# Reshaping a nanobody against a RadC-like JAB domain-containing protein

A helical tyrosine, able both to bury its ring and to form a hydrogen bond, lay among methionines at the binding site of the target, a bacterial RadC-like JAB domain-containing protein. All structures and binding effects described here were computed, not measured.

Target sequence: MPSLLGWRNDKIVRLDKFHPNLLNEATRIMNQSWETLVVFAPNFEIWNTKEGTKDEIHLSVKERHQLRDQYILHNHPIPGPFSPKDISICVTYGIARAYLIEPNGMLSVMERPTKGWPQQLMFLSEELLTDLYMLAMSGDLEGYDLQLERIAYEFKIEYWKVKIQ

Starting nanobody: QVQLQESGGGSVQAGGSLRLSCVASGSIFGVFVMDWYRQAPGKQRELVAGISRKGKTYYGDFVKGRFTISRDNAKNTVYLQMDSLKPEDTAVYYCAAVKVIPYLSIDIYWGHGTQVTVSS

Numbering runs sequentially along each chain, not by an antibody scheme. Every replacement was made in the nanobody, and each mutant was compared with the parent sequence, the best design up to that point.

## CDR2 and the aromatic residues of the neighbouring loops

The first mutant combined Y to F at position 59 with Y to L at position 103. Y59 had grazed target S138, while Y103, in CDR3, rested on target M122 and F123. The predicted result was a large loss in complex formation. No reliable binding arrangement emerged, and neither replacement could be blamed alone.

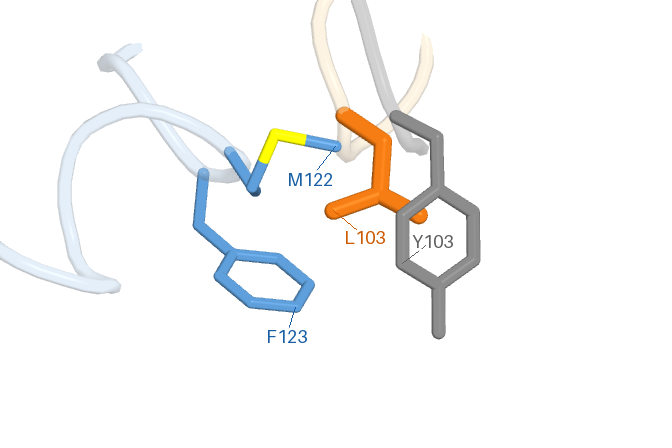
Y to L at position 103, overlaid on the parent pose, with the old side chain gray, the new one orange, and target M122 and F123 blue. Only one of the repeated predictions is pictured each time, with dashes for its possible hydrogen bonds; only those that persist from model to model count as bonds in the text.

Next came Y to L at position 58, where the CDR2 tyrosine had hydrogen-bonded to target D131 and lain against D131 and M134. Predicted binding was greatly strengthened, and this became the parent sequence. The leucine met target M134, M137 and S138, and the nanobody shifted, bringing its F32 onto target E126, L129 and T130. Some contacts were lost, including the hydrogen bond from binder Y37 to target Y133. A compact, nonpolar side chain probably suited the methionines and let CDR1 settle against the helix.

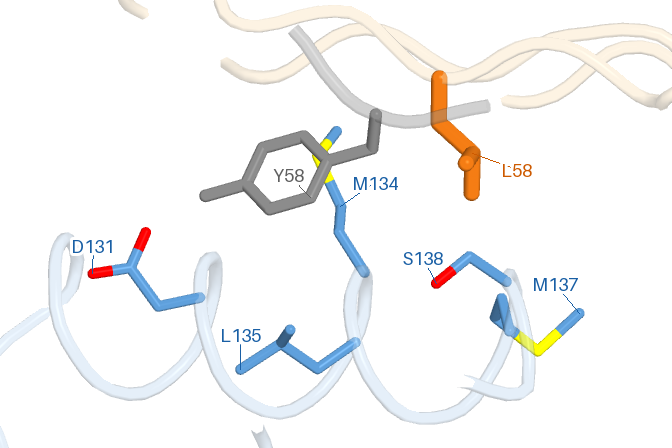
Y to L at position 58, with target D131, M134, M137 and S138.

F to P at position 32, V to Y at position 33 and Y to D at position 103 came together. F32 had covered target E126, L129, T130 and Y133, and V33 touched target Y133 and M134. Y103 touched target M122 and made a backbone hydrogen bond to target S88. The prediction classed the mutant as strongly affinity-reducing. No dependable complex formed, perhaps because two aromatic contacts vanished at once.

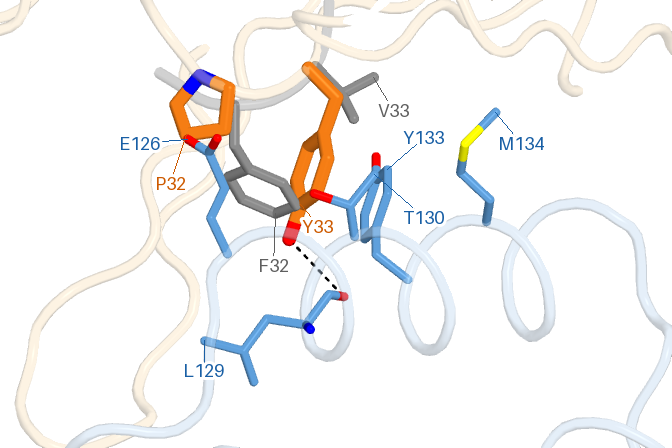
F to P at position 32 and V to Y at position 33, with target E126, L129, T130, Y133 and M134.

L to D at position 58 was paired with Y to S at position 103, altering the contacts with target M134, M137 and S138 and with target M122, respectively. Modelled complex formation suffered a large loss. The nanobody found no convincing placement; a carboxylate beside methionines was a plausible liability, though it was not tested alone.

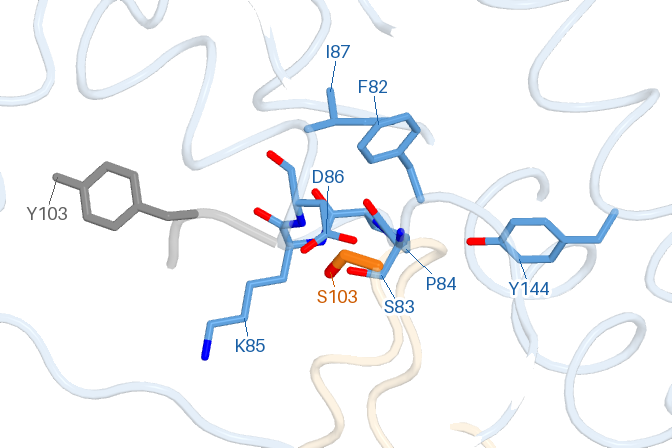
Y to S at position 103, overlaid on the parent pose, with target residues including P84 and K85.

L to W at position 58 changed only the leucine on target M134, M137 and S138. The expected consequence was weakened binding. The tryptophan lay on target T130, Y133 and M134. Binder Y37 regained its hydrogen bond, but binder V100 left target L129. Like tyrosine, this large ring seemed to fit less well than leucine.

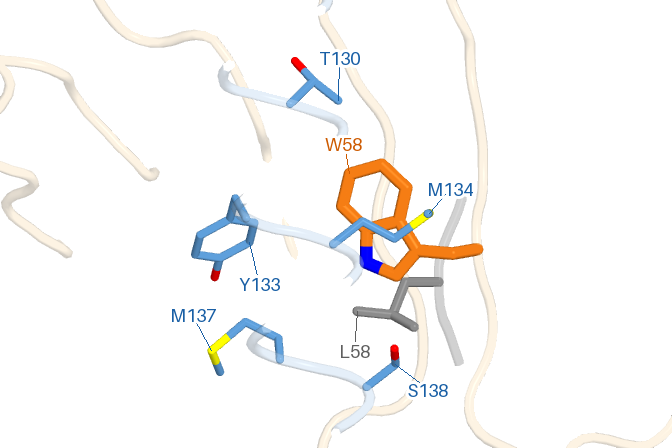
L to W at position 58, with target T130, Y133, M134, M137 and S138.

G to F at position 50 replaced a CDR2 glycine that had only brushed target M134. This mutant was computed to be strongly affinity-reducing. It lacked a credible bound structure, suggesting that there was no room for a ring.

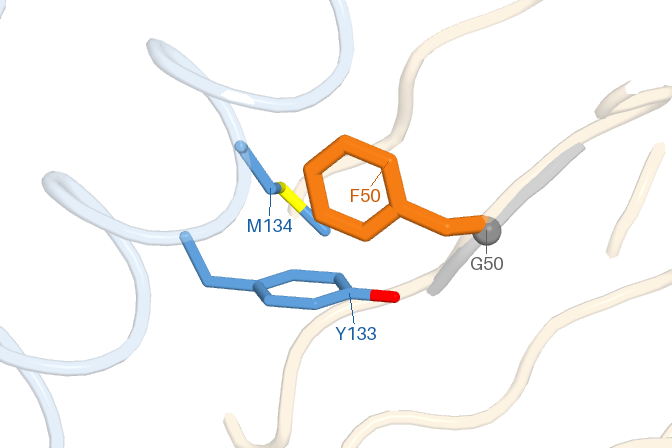
G to F at position 50, overlaid on the parent pose, with target Y133 and M134.

## CDR3, the target loop and the CDR2 salt bridge

V to L at position 33 accompanied L to Y at position 104. V33 had touched target Y133 and M134, while L104 nestled among target P84, S88, M122, L124 and L129. A large loss in complex formation was predicted. L33 also reached target M137, and Y104 hydrogen-bonded to the target backbone at M122, F123 and L124. However, binder D35 lost its hydrogen bond to target Y133, and binder Y103 left target M122. The added bulk may have disturbed more than the new bonds repaid.

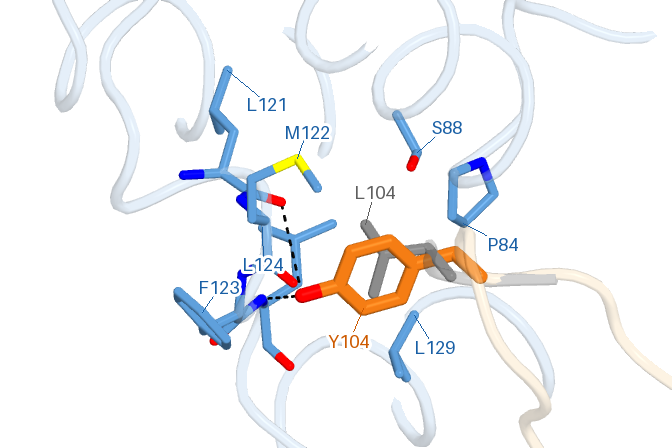
L to Y at position 104, with target P84, S88, M122, F123, L124 and L129.

R to K at position 53 was joined by S to T at position 105. R53 had formed a salt bridge with target E126, and S105 had skimmed target K85. Binding was predicted to strengthen, and both replacements entered the parent sequence. K53 kept the bridge and also leaned on target E126, while T105 sat against target K85. Either closer contact might have helped.

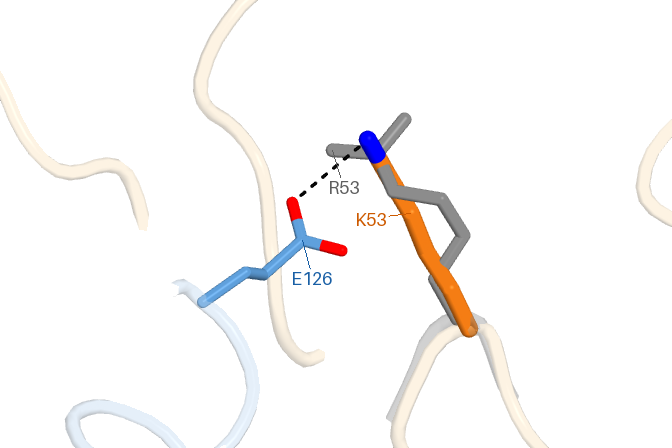
R to K at position 53, with target E126.

The next mutant carried V to R at position 100, Y to F at position 103 and L to D at position 104. In the parent sequence, V100 touched target L129, Y103 engaged target S88 and T92, and L104 lay among target P84, S88, M122 and L124. The computed classification was affinity-enhancing, and all three were carried forward. R100 stayed on target L129, D104 lay against target P84 and F123, and both hydrogen-bonded to the backbone of target L124. F103 settled on target I89, T92 and Y93. Polar groups plausibly suited the exposed loop backbone, and a plain ring the helix, but their contributions were not separated.

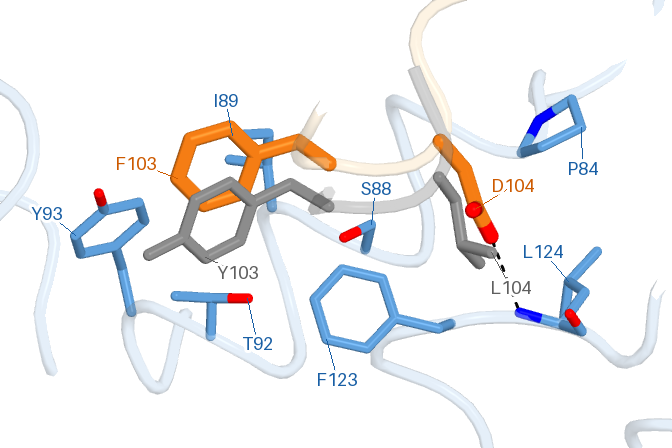
L to D at position 104 and Y to F at position 103, with target P84, I89, T92, Y93, F123 and L124.

K to R at position 53 and T to S at position 105 restored the original residues facing target E126 and K85. The modelled effect on complex formation was a large loss. No trustworthy structure was available to explain it.

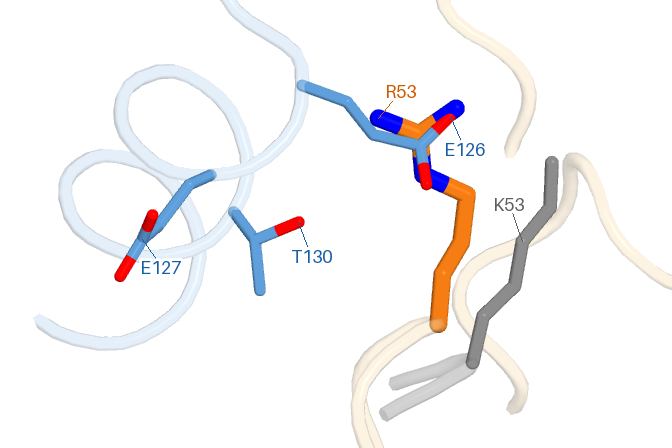
K to R at position 53, overlaid on the parent pose, with target E126, E127 and T130.

The same two reversions were then combined with F to S at position 29, a CDR1 site without lasting target contact. Predicted binding was roughly preserved. R53 held the salt bridge, S105 hardly reached target K85, and binder I106 gained contact with target Y133. S29 made no stable contact either, so the contacts did not explain the contrast with the preceding mutant.

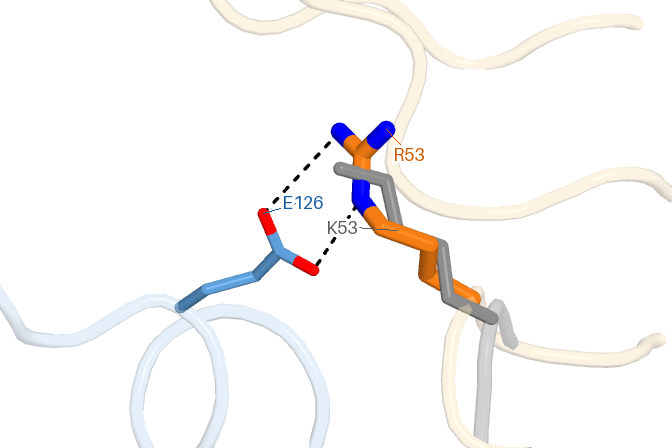
K to R at position 53, with target E126.

Another mutant had just F to S at position 29, outside the contact surface, and K to R at position 53, opposite target E126. It was classed as affinity-neutral in the prediction. Arginine made the same contacts as lysine, suggesting that either positive side chain could serve.

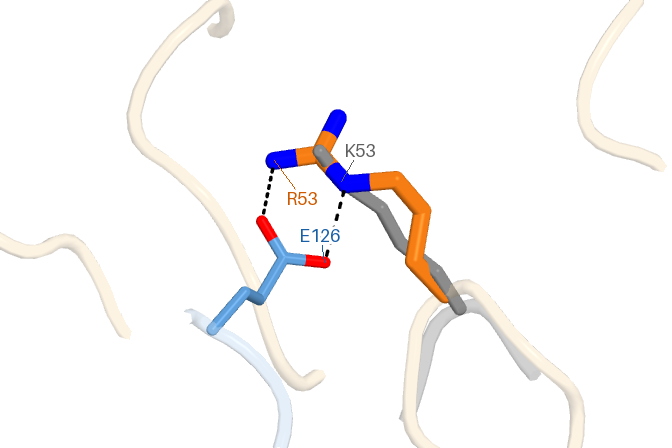
K to R at position 53, beside target E126.

T to S at position 105, alone, removed a methyl group from the residue lying on target K85. This made essentially no difference to computed complex formation. That contact loosened while binder I106 met target Y133, possibly in compensation.

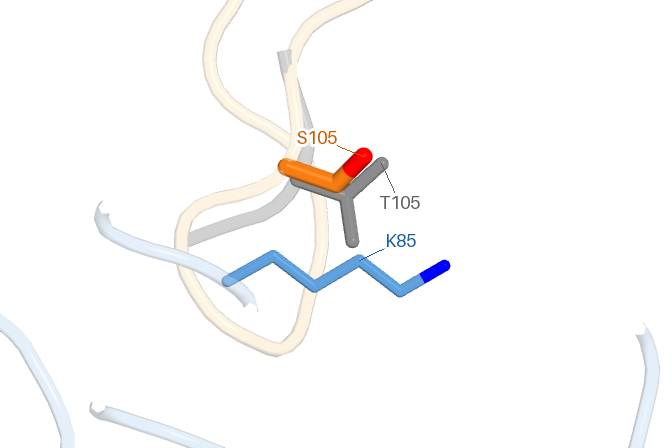
T to S at position 105, with target K85.

T to S at position 105, beside target K85, was then paired with I to T at position 108, which had no persistent target contact. Binding was expected to stay about the same. The contacts changed as with serine alone, and T108 remained uninvolved. None of these neutral mutants displaced the parent sequence.

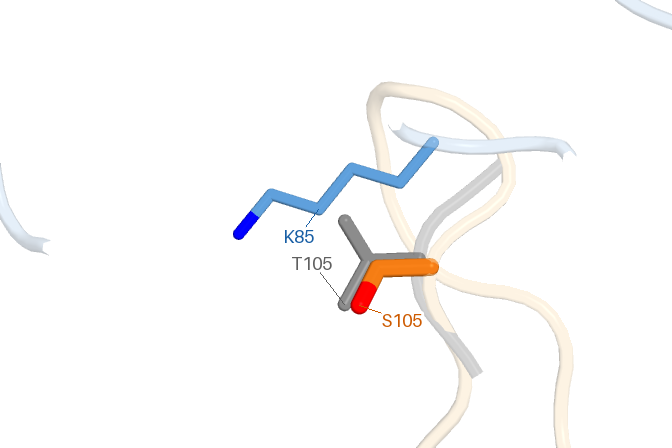
T to S at position 105, beside target K85.

## Contacts around the target's tyrosines

D to F at position 35, S to N at position 52 and I to L at position 106 were made together. D35 had hydrogen-bonded to target Y133; S52 lightly touched target T130 and M134, as I106 did target L129 and Y133. The predicted class was strongly affinity-reducing. No reliable complex was obtained. Exchanging a hydrogen-bond partner for a bulky ring was one possible cause among the three.

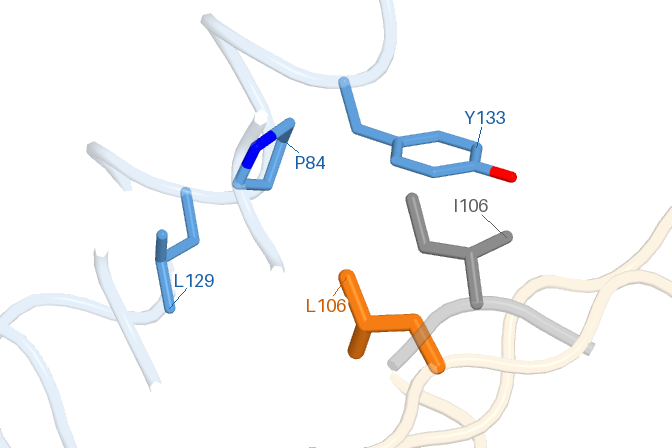
I to L at position 106, with target P84, L129 and Y133.

F to R at position 32 replaced the ring spanning target E126, L129, T130 and Y133. The computed outcome was a large loss in complex formation. The nanobody had no well-defined placement. Despite the nearby glutamate, this patch apparently needed a broad nonpolar face more than a positive charge.

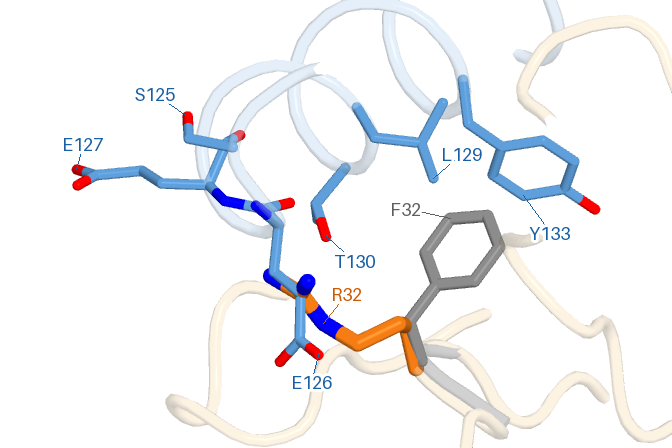
F to R at position 32, overlaid on the parent pose, with target E126, L129, T130 and Y133.

F to G at position 103 removed the side chain resting on target I89, T92 and Y93. Modelled binding was greatly weakened. Glycine offered only a backbone hydrogen bond to target S88, and binder T105 lost its contact with target K85. The ring had probably both covered the helix and steadied CDR3.

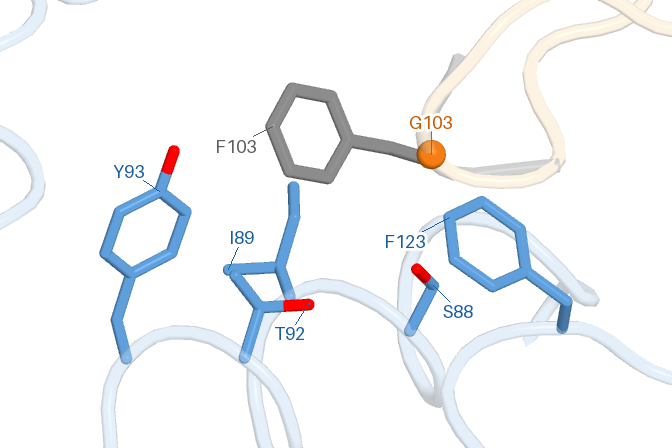
F to G at position 103, with target S88, I89, T92, Y93 and F123.

## The whole interface

The best design carried K53, L58, R100, F103, D104 and T105, and was predicted to bind far better than the starting nanobody.

Final sequence: QVQLQESGGGSVQAGGSLRLSCVASGSIFGVFVMDWYRQAPGKQRELVAGISKKGKTLYGDFVKGRFTISRDNAKNTVYLQMDSLKPEDTAVYYCAAVKRIPFDTIDIYWGHGTQVTVSS

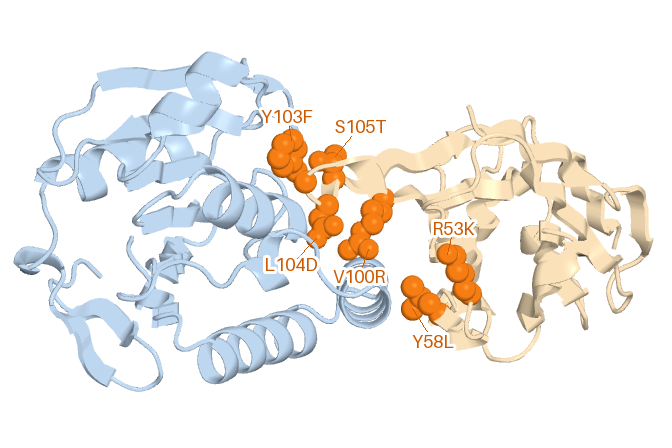
The final complex, with the target pale blue, the nanobody pale orange and the side chains that differ from the start as orange spheres.

The predictions favored nonpolar cover for the target's helices: phenylalanine at binder position 32 over target L129 and Y133, leucine at position 58 beside target M134, and an aromatic ring at position 103 against target I89, T92 and Y93. Binder V33, L47 and V98 completed that surface.

Around it, the favored design placed polar partners: binder D35 for target Y133, a positive residue at position 53 for target E126, and binder K56 for target D131. Binder R100 and D104 bonded to the target loop backbone, although they were assessed only together with F103. Position 105 generally accepted serine or threonine, and positions 29 and 108 appeared tolerant.

The predictions argued against large rings at positions 50 and 58, arginine at position 32, and loss of the ring at position 103. Less certainly, because these replacements came in combinations, they also disfavored added bulk at positions 33, 35 and 104 and a negative charge at position 58.